Engineer: The target is a NUDIX domain-containing protein, with this sequence: MDKIHFIARAYIRDEDYILIADTGTHLFLPGGHVKYKESMHSALLRELREEMMVTDLKIGNFIGVVENIWGNSGNPFHEFCAVFQVASNNFLKSREIKSKEAHLKFYWTKFNQLEKLGFLPKGIYSLLKQYEKISQPSFLSLI

The starting minibinder is: SREERRKKVENFINLIERMKDVLEELIESPEASKEEIETHGKMLRDRLERFDDFIETLSLDEYDEFVPEKYR

Predicted starting complex, target first:
């Protein structure tokens, strides 16, 4: 069955550092799928609480939307991704964010390294850079 | 499926190579901090460990076909 995956992702910064999620094969912003009858904000908070050892999460500004199709040709992944700022007193580049899920790890890395690391989808880096320049949400289609 | 496992090997290798490139650039940079280098070192080591774990799940035929000699 063909479907569109609705994803909420967190833009988490400490100065020039950004928090990224690592599944072993892919690097992406923390977050995950939005469930039926669930708001983007509720989904993002739920996903982050399930994934990381942080309890004082606060959703901030809306950064924008990326739409994309990626993955292998036999089973493409069609996604609609909304990105939000997320804050916590525990989001400090000196502090490791422990994962609650064995296959998932979190790292603080320099924001300017995202493109070289092959961060997915590639367009998220462009979306984030634009927000840093103009402080306004934008829509990015990679389809 | 067999094709999914092939692609996963490719994804691991691609990410390993990008992380190596970033780490090498950081080590050579006078402006890179110790913490930055340590973080990327940890990322690369974790990647290599996960790659090793994954290729151990492959059949002998899959291993011989999917895993380049360089990574054995």
């Amino acid at each position: 069955m063909d479907k569109i995956h609705f994803i909420a992702r967190a833009y988490i910064r400490d100065e020039d550092y950004i928090l990224i999620a690592d599944t072993g094969t892919h690097l992406f912003l923390p977050g995950g799928h939005v469930k039926y009858k669930e708001s983007m904000h509720s989904a993002l908070l739920r996903e982050l609480r399930e994934e990381m050892m942080v309890t004082d999460l606060k959703i901030g500004n809306f950064i924008g939307v990326v739409e994309n199709i990626w993955g292998n040709s036999g089973n493409p992944f069609h996604e609609f991704c909304a990105v939000f700022q997320v804050a916590s007193n525990n989001f400090l580049k000196s502090r490791e964010i422990k994962s609650k899920e064995a296959h998932l790890k979190f790292y603080w890395t320099k924001f300017n390294q995202l493109e070289k690391l092959g961060f997915l989808p590639k367009g998220i880096y462009s979306l984030l850079k634009q927000y840093e320049k103009i402080s306004q949400p934008s829509f990015l289609s990679l389809i | 499926s067999r094709e999914e496992r092939r692609k996963k090997v490719e994804n691991f290798i691609n990410l390993i190579e990008r992380m190596k490139d970033v780490l090498e650039e950081l080590i050579e940079s006078p402006e890179a901090s110790k913490e930055e280098i340590e973080t990327h070192g940890k990322m690369l080591r974790d990647r290599l460990e996960r790659f090793d774990d994954f290729i151990e799940t492959l059949s002998l035929d899959e291993y011989d076909e999917f895993v380049p000699e360089k990574y054995r």

Analyst: Every structure and binding outcome here comes from computation, not measurement.

Engineer: What does V22R do? The binder's V22, in helix 1, rests against target K116 and L117.

Analyst: The modelled interaction gets weaker. Arginine hydrogen-bonds to target Q113, but loses L117 and puts a positive charge near K116, which probably outweighs the new bond.

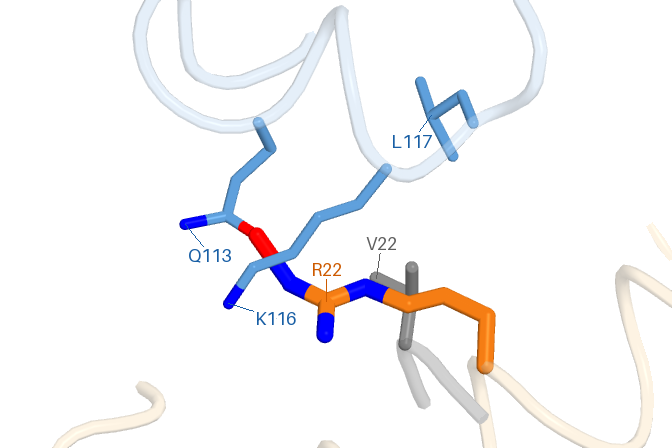
V22R near target Q113, K116 and L117, with the old side chain gray, the new one orange and target residues blue. Throughout, dashed lines are the polar contacts of just the one model drawn; the description keeps to bonds found in a majority of the models.

Engineer: And the opposite charge at that valine, V22D?

Analyst: That is expected to be a much weaker binder, with no reliable placement on the target. Since both charges fare badly, this spot seems to prefer a nonpolar side chain.

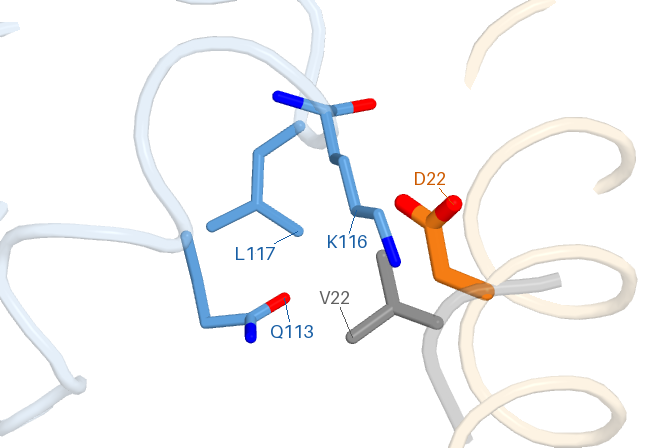
V22D near target Q113, K116 and L117.

Engineer: What about E25Q with E35M? Binder E25 forms a salt bridge with target K116, while E35, in helix 2, has no lasting contact.

Analyst: The modelled interaction strengthens, making this the current lead. Q25 hydrogen-bonds to K116, and M35 lies against target Y17 and K93. The added nonpolar contact may help, though the mutations arrive together.

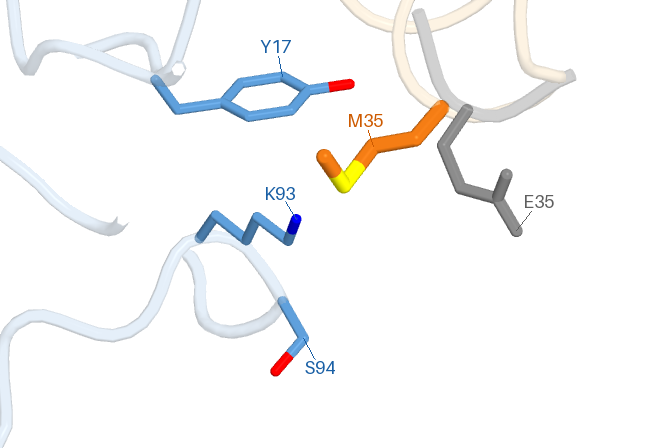
E35M near target Y17, K93 and S94.

Engineer: Binder S33, in a loop, only grazes target Y17. How does S33W fare?

Analyst: Predicted binding falls sharply, and no dependable complex emerges. Tryptophan may be too bulky for the loop, but the contacts don't settle that.

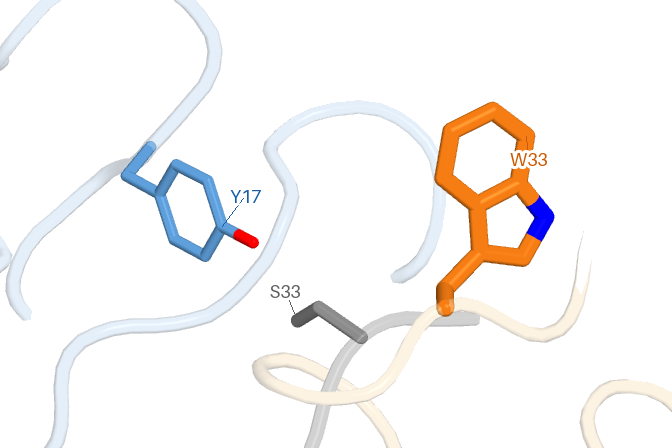
S33W near target Y17.

Engineer: And R47F? This helix 2 arginine forms a salt bridge with target D22, hydrogen-bonds to the G24 backbone and touches T25.

Analyst: The modelled interaction gets much weaker, leaving the placement uncertain. Phenylalanine offers no hydrogen-bond donor, which probably suits this polar patch poorly.

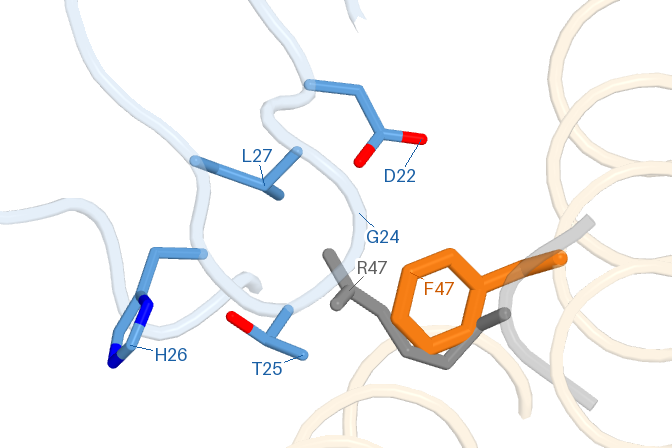
R47F near target D22, G24 and T25.

Engineer: Now Q25L with L26Y, in helix 1. Q25 hydrogen-bonds to target K116, and L26 brushes Q113.

Analyst: Predicted binding stays about level, so the current lead stands. Y26 settles against Q113, while L25 only skims K116. Gain and loss may cancel.

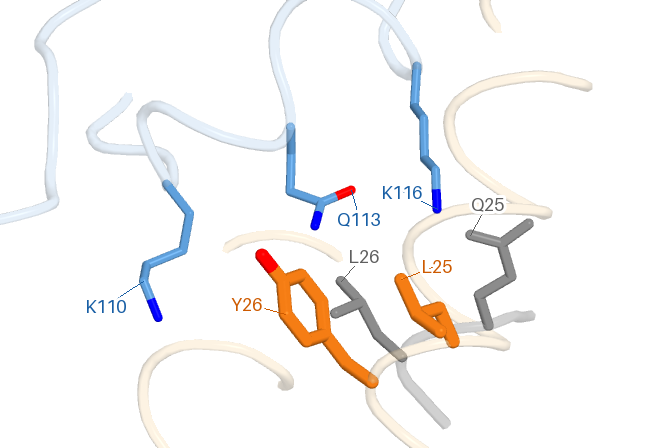
Q25L and L26Y near target K110, Q113 and K116.

Engineer: Binder M43, in helix 2, sits against target Y107 and L117. What happens with M43R?

Analyst: A far weaker binder is expected. Arginine keeps Y107 and hydrogen-bonds to target T109 and the W108 backbone, but leaves L117. Those bonds probably cannot repay putting a charge among hydrophobic side chains.

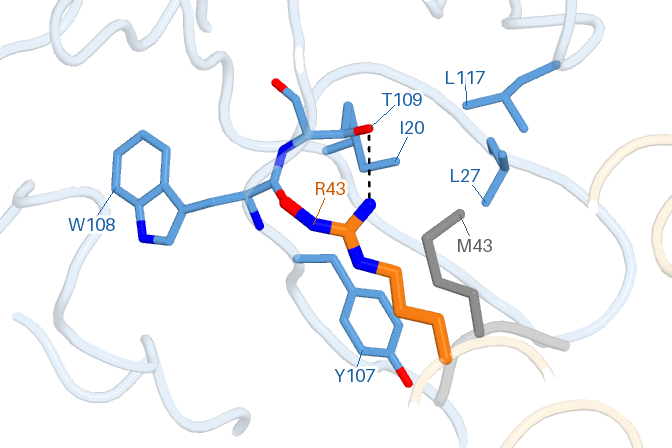
M43R near target Y107, W108, T109 and L117.

Engineer: And R18M? That helix 1 arginine lies along target L117 and G118.

Analyst: The modelled interaction weakens. Methionine touches only G118, so arginine's reach to L117 may matter.

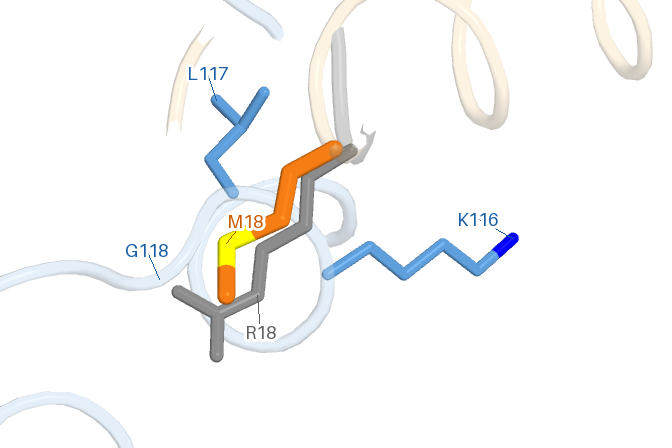
R18M near target K116, L117 and G118.

Engineer: What about R47N, replacing the arginine that meets target D22, G24 and T25?

Analyst: This candidate is expected to bind more strongly and becomes the current lead. N47 hydrogen-bonds to D22, and binder R18 bonds to the target's L117 backbone. Alongside R47F, this suggests that a compact polar group fits well, with no salt bridge required from this position.

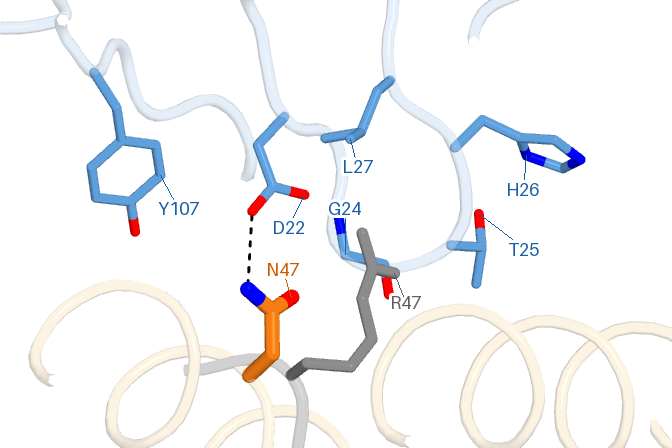
R47N near target D22, G24 and T25.

Engineer: Binder L15, in helix 1, nestles against target T25 and L27. How does L15F do?

Analyst: The modelled interaction gets weaker. The ring adds contacts with target D22 and G24, but binder M43 loses L117. The extra bulk may disturb neighbouring packing.

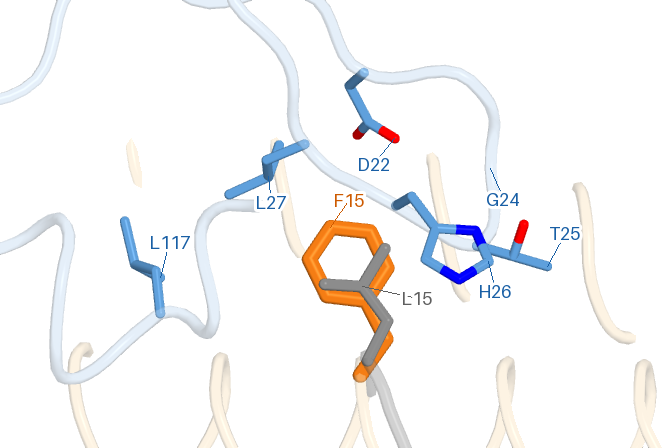
L15F near target D22, G24, T25 and L27.

Engineer: Next is K7Q with M35E. Binder K7 just reaches target N72, and M35 covers Y17 and K93.

Analyst: Predicted binding drops steeply. The binder shifts, neither new residue holds a contact, and its R18 loses the backbone bond to L117. Losing methionine's packing is a plausible cause, but K7Q could contribute.

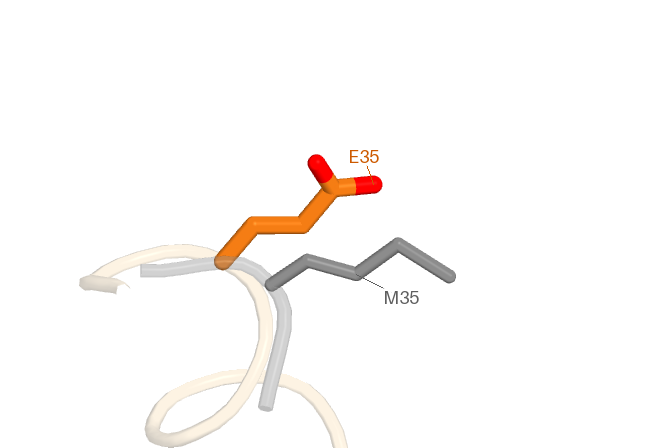
M35E, with the old binder overlaid on the new pose and no target residue close enough to draw.

Engineer: And L15E, at the leucine against target T25 and L27?

Analyst: It is expected to be a much weaker binder, with no trustworthy docked position. A charge beside L27 is probably costly. Together with L15F, that points to a medium-sized nonpolar residue.

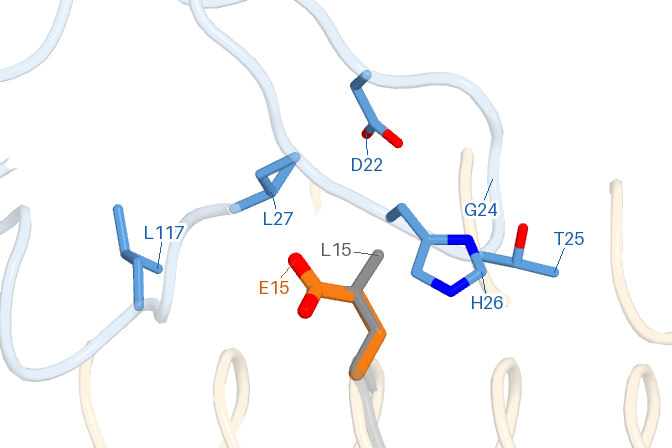
L15E overlaid on the earlier design's pose, near target D22, T25 and L27.

Engineer: What of K8Q with D46M? Binder K8 touches target T25. D46, in helix 2, forms a salt bridge with K105 and a hydrogen bond with Y107.

Analyst: The modelled interaction weakens greatly. Q8 still touches T25 and M46 touches K105, but both polar links vanish. Their loss is the likelier cause, though neither mutation is isolated.

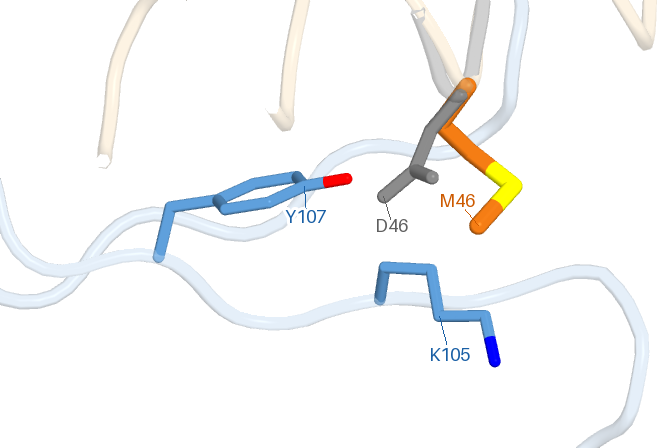
D46M near target K105 and Y107.

Engineer: And D46E with N47H? Binder D46 holds target K105 and Y107, while N47 bonds to D22.

Analyst: This pair gives a much weaker predicted binder. E46 keeps the Y107 bond but loses K105, and H47 bonds to the G24 backbone instead of D22. Larger side chains may misalign these polar links, and either mutation could be responsible.

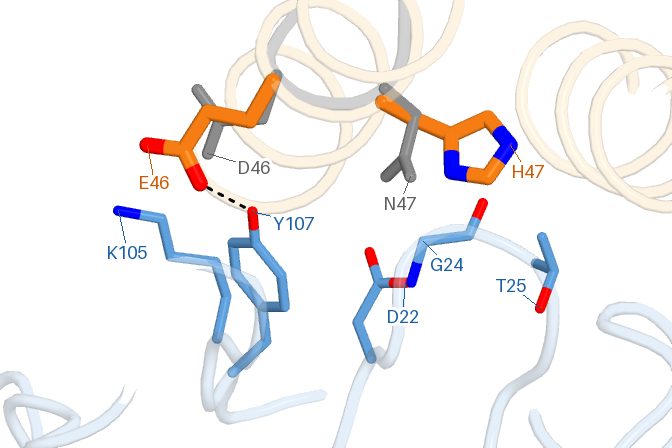
D46E and N47H near target D22, G24, K105 and Y107.

Engineer: Binder T39, in helix 2, makes only glancing contact with target Y107 and W108. What does T39Y do?

Analyst: The modelled interaction gets stronger, and this becomes the current lead. Tyrosine leans on W108 and hydrogen-bonds to the target's K93 backbone, apparently spanning a gap that threonine cannot.

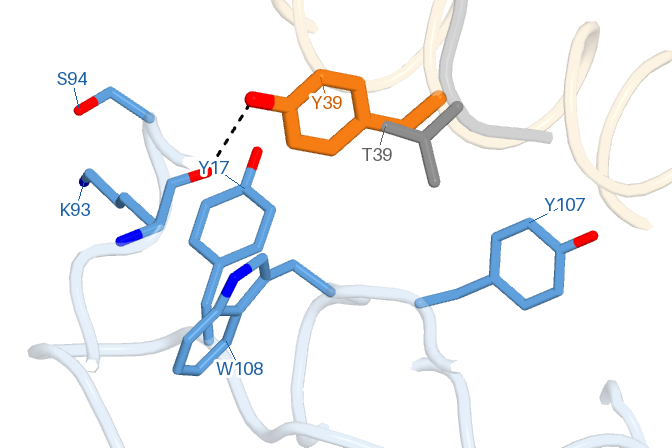
T39Y near target K93, Y107 and W108.

Engineer: How about N11E with E36K? Binder N11 touches target T25 and H26, and E36 lies against K110.

Analyst: Expected binding is far weaker, and the complex cannot be modelled with confidence. K36 may repel K110, but its effect can't be separated from that of N11E.

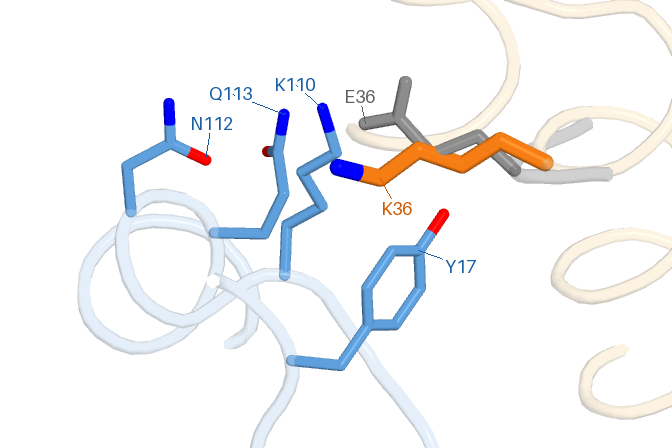
E36K overlaid on the earlier design's pose, near target Y17 and K110.

Engineer: Which design comes out best overall?

Analyst: The one carrying E25Q, E35M, T39Y and R47N. It has a confidently modelled interface and is expected to be a much stronger binder than the start: SREERRKKVENFINLIERMKDVLEQLIESPEASKMEIEYHGKMLRDNLERFDDFIETLSLDEYDEFVPEKYR

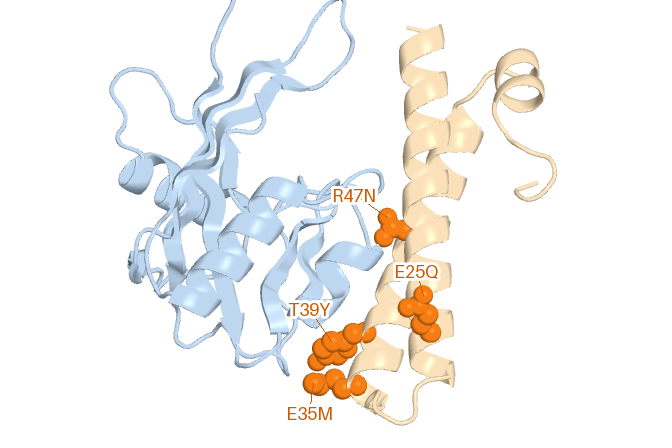
The final complex, with the target pale blue, the binder pale orange and side chains that differ from the start as orange spheres.

Engineer: So what does this target want from a binder?

Analyst: On helix 1, the predictions favor modest nonpolar side chains, with L15 against target T25 and L27, and V22 against target K116 and L117. They also favor the long R18 reaching L117.

On helix 2, they favor nonpolar M43 against target Y107, aromatic Y39 reaching W108 and the K93 backbone, and compact, polar N47 bonding to target D22. Evidence from paired mutations more tentatively supports M35 over target Y17 and K93, the short acidic D46 near K105 and Y107, and E36 beside K110.

They argue against charges at binder positions 15, 22 and 43, methionine at 18, and large rings at 15, 33 and 47. Extra contacts alone do not ensure stronger predicted binding, as L15F and M43R show.